Our starting design was a nanobody against a bacterial ubiquinone biosynthesis O-methyltransferase. Every structure here was predicted, and every verdict on binding was computed from those structures rather than measured.

The target, possibly a single domain of the enzyme: MLTSGIKRSLKKVIYTGNKCYCPICETSLRQFYPAGIVPRENARCPVCGSLERHRMIWLYLNHETDLFVSRQKKMLHIAPESFFTDKLSKCSYIEYLSADIINPAAMVKMDITDIKYPDNSFDVIYCSHVLEHVPDDQTAMKELARVLSPKGWAILQVPIDTDQTFEDPTITDPQERERLFGQSDHVRVYGLDYKDRLEAAGFQVKVVPYLAQFDVSDKHRYGLGIDRDDIYFCQLR

The starting nanobody: QVQLQESGGGLVQPGGSLRLSCAASGTTFSKRGFGWYRQAPGKERELVASIGISGSKRYAESVEGRFTISRDNVKNTLYLQMNSLKPEDTAMYYCRDILGVSWGQGTQVTVSS

Numbering runs sequentially along each chain, with no antibody scheme. In the starting model, the nanobody lay along a target loop running from Glu64 to Arg71. Its CDR2 gathered around target Glu64, while framework residues, including Glu46, Leu47 and Glu61, held the stretch around target Ser70. From CDR3, Ile98 and Leu99 leaned against the target helix carrying His63, and Val101 reached target Tyr21. CDR1 added salt bridges to target Asp215 and Asp218.

## Round 1: Ser50→Leu

We began in CDR2 with Ser50→Leu, which was predicted to strengthen binding. Serine had only grazed target Asn62 and Val69, whereas leucine rested against His63 and Val69. Filling that space with a nonpolar side chain probably outweighed the hydrogen bonds that binder Arg58 lost to the target backbone. Leu50 entered the running best.

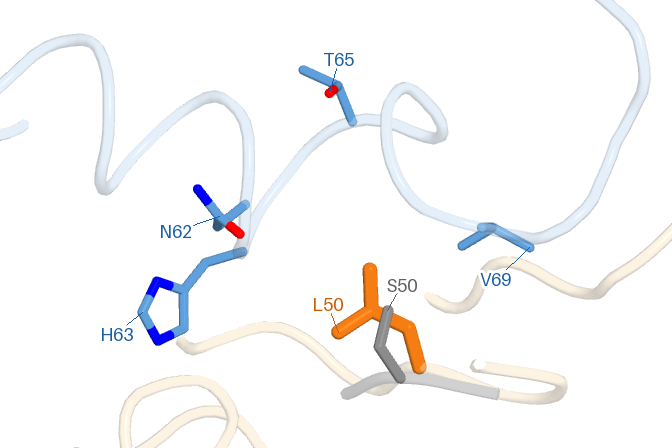
Ser50→Leu near target Asn62, His63 and Val69, with the old side chain gray, the new one orange and target residues blue. The close-ups each come from a single predicted structure, whose polar contacts are dashed; the text goes by what most predictions agree on, which may be fewer bonds.

## Round 2: Ser54→His

With Ser54→His, also in CDR2, predicted binding was far weaker than for the running best. Serine had hydrogen-bonded to target Glu64 through both backbone and hydroxyl. Histidine bonded to target Gln213 instead, and binder Ser56 let go of Glu64 too. The ring apparently disrupted a cluster of donors well suited to a carboxylate.

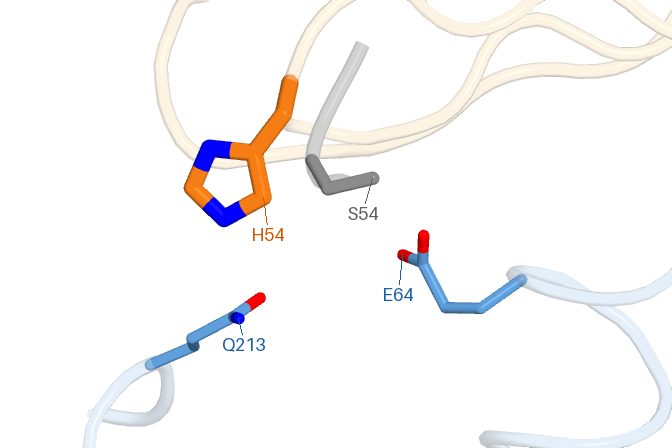
Ser54→His with target Glu64 and Gln213.

## Round 3: Leu99→Ser

Over in CDR3, Leu99→Ser underperformed badly in silico. Leucine had nestled against target Leu59 and His63. The serine variant could not be placed reliably, so we had no new contacts to inspect, though the loss of a hydrophobic anchor was a plausible cause.

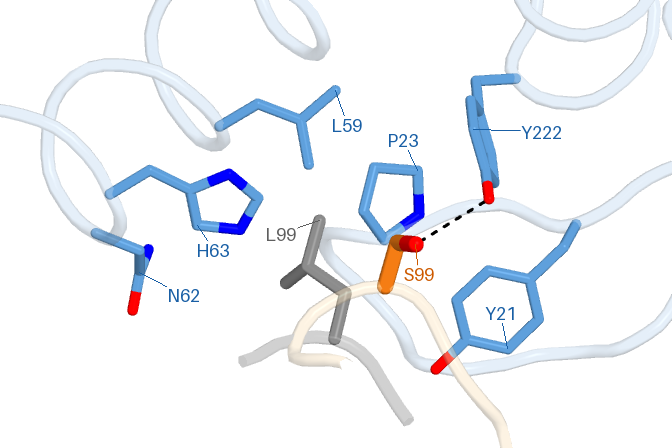
Leu99→Ser with nearby target residues, including Leu59, His63 and Tyr222.

## Round 4: Ile98→Tyr

Next door, Ile98→Tyr was predicted to weaken binding sharply. Isoleucine had lain against target Asn62 and His63. Tyrosine kept His63, added a backbone hydrogen bond to it and reached target Phe214. However, binder Leu99 came off His63, and binder Ser54 lost its backbone bond to target Glu64, suggesting that the large ring unsettled its neighbours.

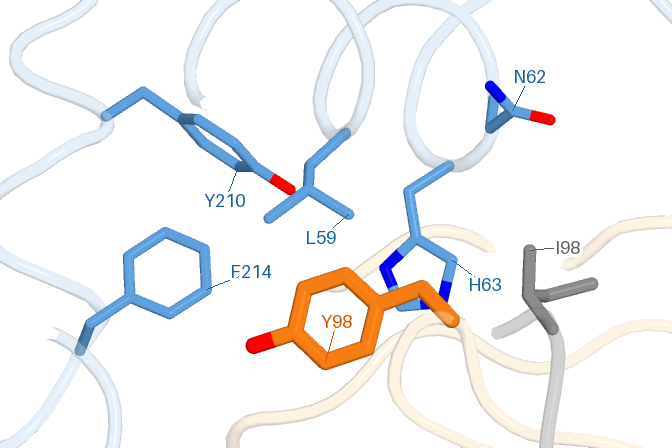
Ile98→Tyr among target residues including Asn62, His63 and Phe214.

## Round 5: Ile98→Thr

A smaller replacement, Ile98→Thr, underperformed the running best in silico. Threonine traded isoleucine's packing against target Asn62 and His63 for a hydrogen bond to His63. It branches like isoleucine but offers less nonpolar surface, and the bond seemingly did not cover that loss.

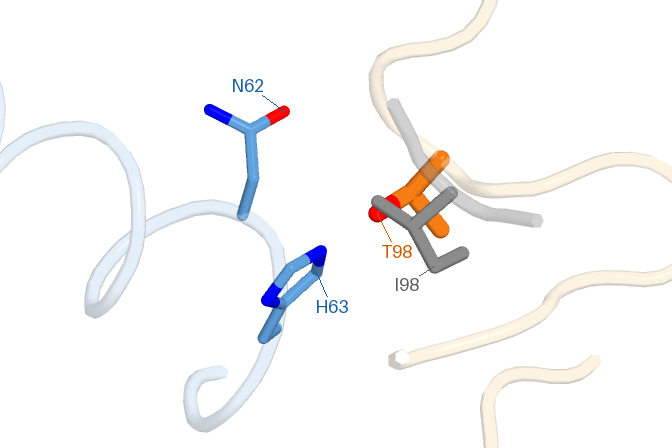
Ile98→Thr beside target Asn62 and His63.

## Round 6: Arg58→Phe

Back in CDR2, Arg58→Phe outperformed the running best in silico. Arginine had bonded to the backbone of target Glu64 and touched Thr65 and Asp66. Phenylalanine lay across all three, and binder Leu47 gained contact with target Phe68, although binder Ser56 lost its bond to Glu64. Despite its acidic residues, this stretch seemed to prefer a broad, flat partner to a positive charge. Phe58 was carried forward with Leu50.

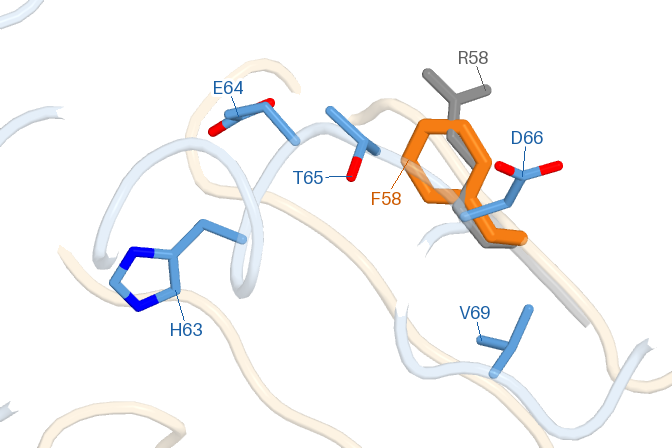
Arg58→Phe alongside target residues including Glu64, Thr65 and Asp66.

## Round 7: Ile98→Arg

Predicted binding was weaker with Ile98→Arg. Arginine preserved isoleucine's contacts with target Asn62 and His63 and even added a hydrogen bond to Asn62, so the contacts alone did not explain the result. Confining a flexible, charged side chain may have carried a cost.

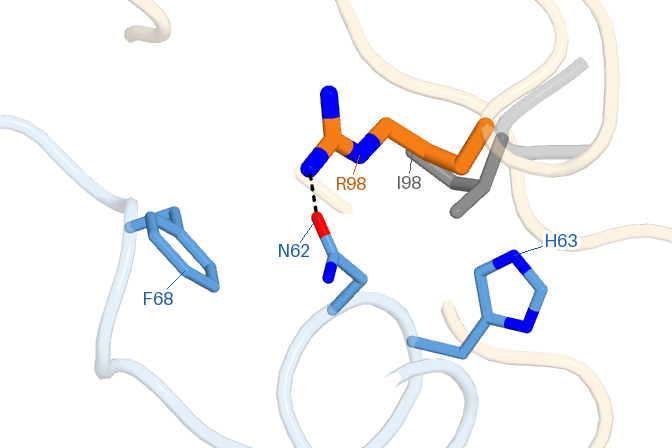
Ile98→Arg with target Asn62, His63 and Phe68.

## Round 8: Phe58→Met

The replacement Phe58→Met was predicted to weaken binding. Methionine touched the same target residues, Glu64, Thr65 and Asp66, leaving no missing contact to blame. Perhaps a rigid ring covered this loop better than the flexible chain of either methionine or arginine. Phe58 stayed.

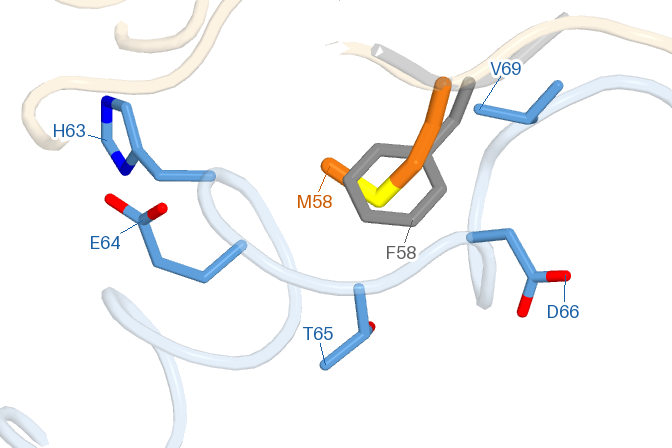
Phe58→Met alongside target residues including Glu64, Thr65 and Asp66.

## Round 9: Arg32→Asn

In CDR1, Arg32→Asn left predicted binding essentially unchanged. Arginine's salt bridge to target Asp218 disappeared, and asparagine found no lasting partner. Elsewhere, binder Leu99 exchanged target Tyr222 for Asn62, and binder Ile53 left target Gln213. The salt bridge probably contributed little, as is common where water competes for the charges. The running best kept Arg32.

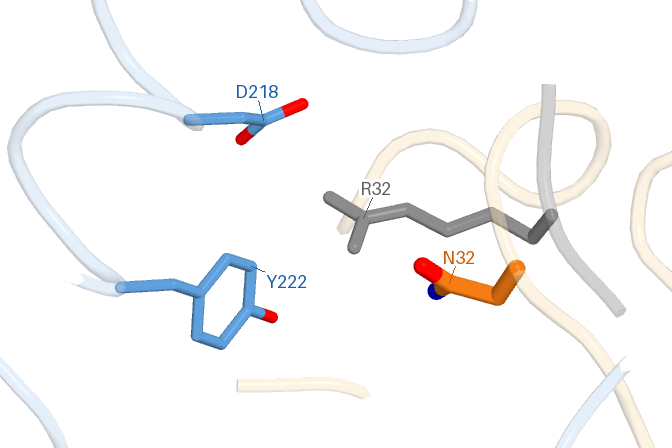
Arg32→Asn with target Asp218 and Tyr222.

## Round 10: Gly52→Asn

Gly52→Asn, in CDR2, underperformed in silico. Glycine had only brushed target His63 and Glu64, while asparagine pressed against Glu64 and bonded to its backbone and side chain. But look at the neighbours: binder Ser54 lost its side-chain bond to that glutamate, and binder Phe58 lost its contact with it. The new interactions appeared to displace more valuable ones.

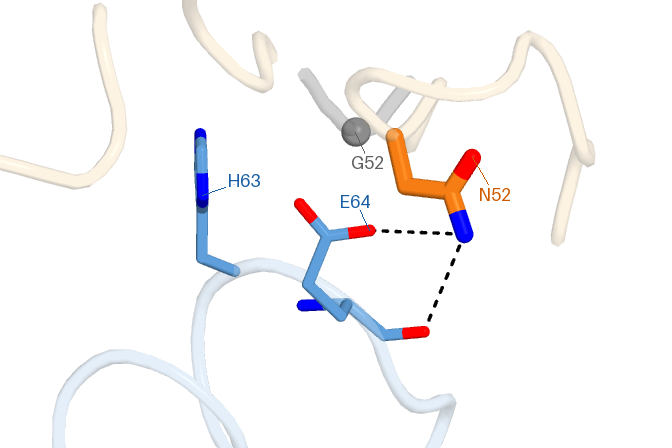
Gly52→Asn beside target His63 and Glu64.

## Round 11: Tyr59→Leu

Tyr59→Leu, at the end of CDR2, came out about level with the running best in silico. Both residues bonded to target Arg71 through their backbone, which likely explained why the side chain mattered so little. Tyr59 was retained.

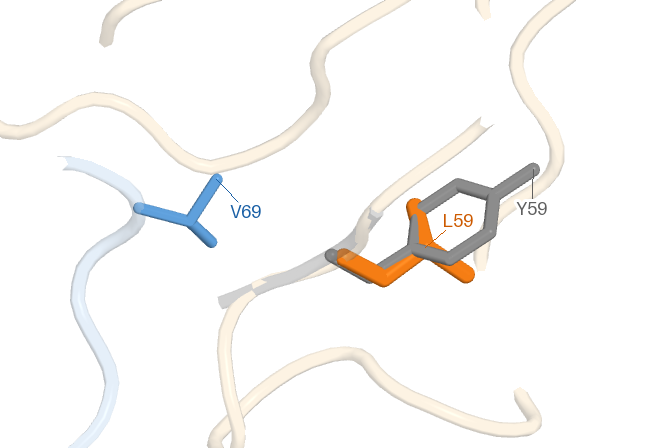
Tyr59→Leu with target Val69.

## Round 12: Gly52→Val

With Gly52→Val, predicted binding was weaker. Valine pressed on target Glu64, which glycine had scarcely reached, and binder Ser54 and Phe58 lost the same interactions as with asparagine. A polar and a nonpolar replacement had now behaved alike, pointing to a shortage of room.

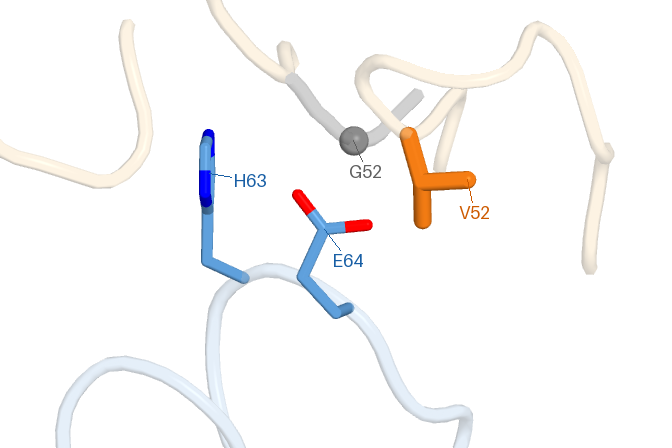
Gly52→Val beside target His63 and Glu64.

## Round 13: Val101→Asn

In CDR3, Val101→Asn made predicted binding stronger. Valine had simply rested against Tyr21, on a target strand. Asparagine kept that contact and added a hydrogen bond to the tyrosine, presumably a good use of an amide beside a partly polar ring. Although binder Ile98 lost touch with target Asn62, Asn101 joined the running best.

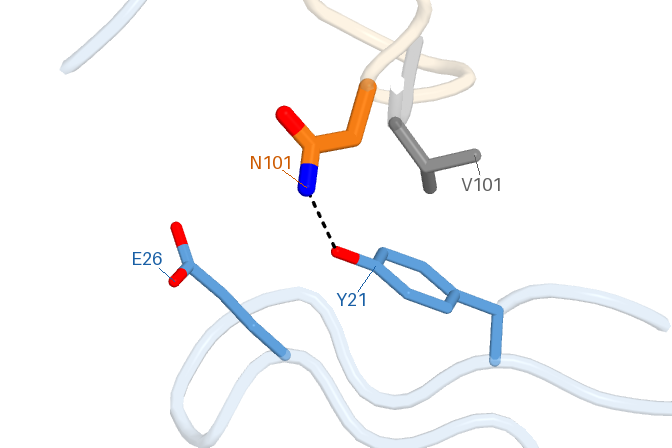
Val101→Asn with target Tyr21 and Glu26.

## Round 14: Ser54→Lys

Ser54→Lys was predicted to weaken binding greatly. You might expect lysine to pair with target Glu64, but it lay against target Gln213, and both of serine's bonds to the glutamate vanished. Like histidine, it was probably too large to take serine's place.

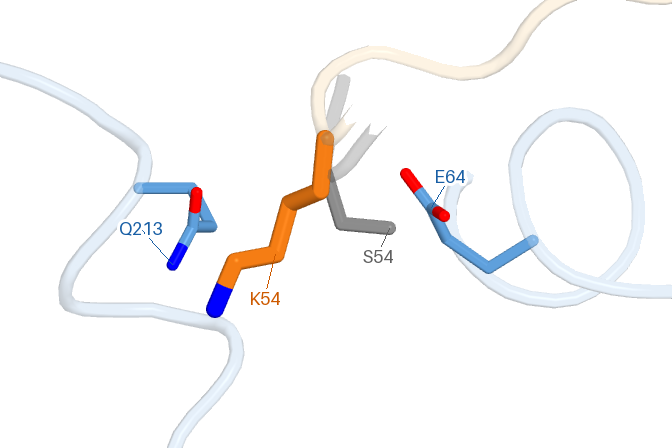
Ser54→Lys with target Glu64 and Gln213.

## Round 15: Leu99→Ser

Leu99→Ser came up again, on the updated running best, and underperformed by a wide margin in silico. Leucine had by now settled among target Leu59, Phe214 and Tyr222, whereas serine offered only a hydrogen bond to His63. The nanobody shifted, gaining some contacts but separating its Glu46 from target Ser70 and its Leu47 from target Phe68. That supported the idea of Leu99 as a hydrophobic anchor.

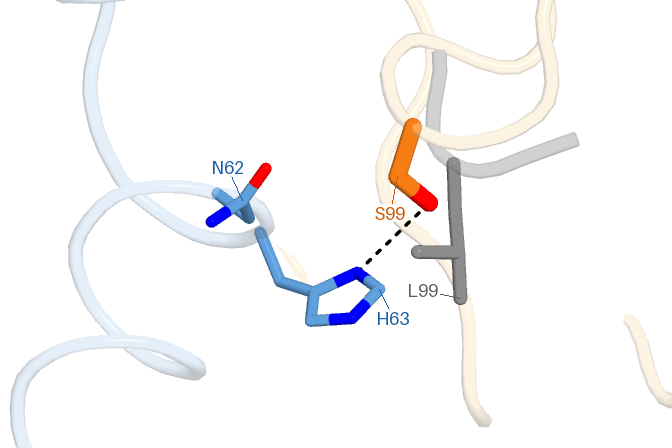
Leu99→Ser near target Asn62 and His63, with the old binder laid onto the new pose.

## The overall best

The best design combined Ser50→Leu, Arg58→Phe and Val101→Asn. Its predicted binding was far stronger than at the start, and its interface was modelled with confidence.

Its sequence: QVQLQESGGGLVQPGGSLRLSCAASGTTFSKRGFGWYRQAPGKERELVALIGISGSKFYAESVEGRFTISRDNVKNTLYLQMNSLKPEDTAMYYCRDILGNSWGQGTQVTVSS

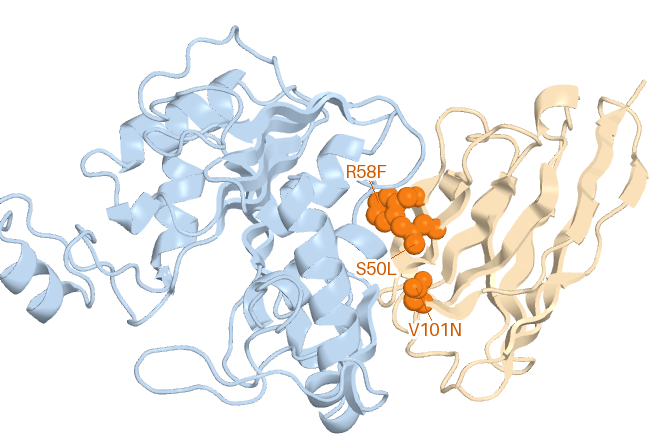
The whole final complex, with the target pale blue, the binder pale orange and the side chains that differ from the start as orange spheres.

So what did this target want? In the binder's CDR2, the predictions favored leucine at 50 against target His63, a flat aromatic ring at 58 across the target loop, and small residues around target Glu64: glycine at 52 and a hydrogen-bonding serine at 54. In CDR3, they favored aliphatic side chains at 98 and 99, facing target His63 and the Leu59, Phe214 and Tyr222 patch, with an amide at 101 for target Tyr21. The framework's hold around target Ser70 and Arg71 persisted in the best design, though those framework residues were never varied.

Binder positions 32 and 59 each tolerated the one replacement tried. The predictions argued against added bulk at 52 or 54, and against more polar residues at 98 or 99, even when they brought a new hydrogen bond.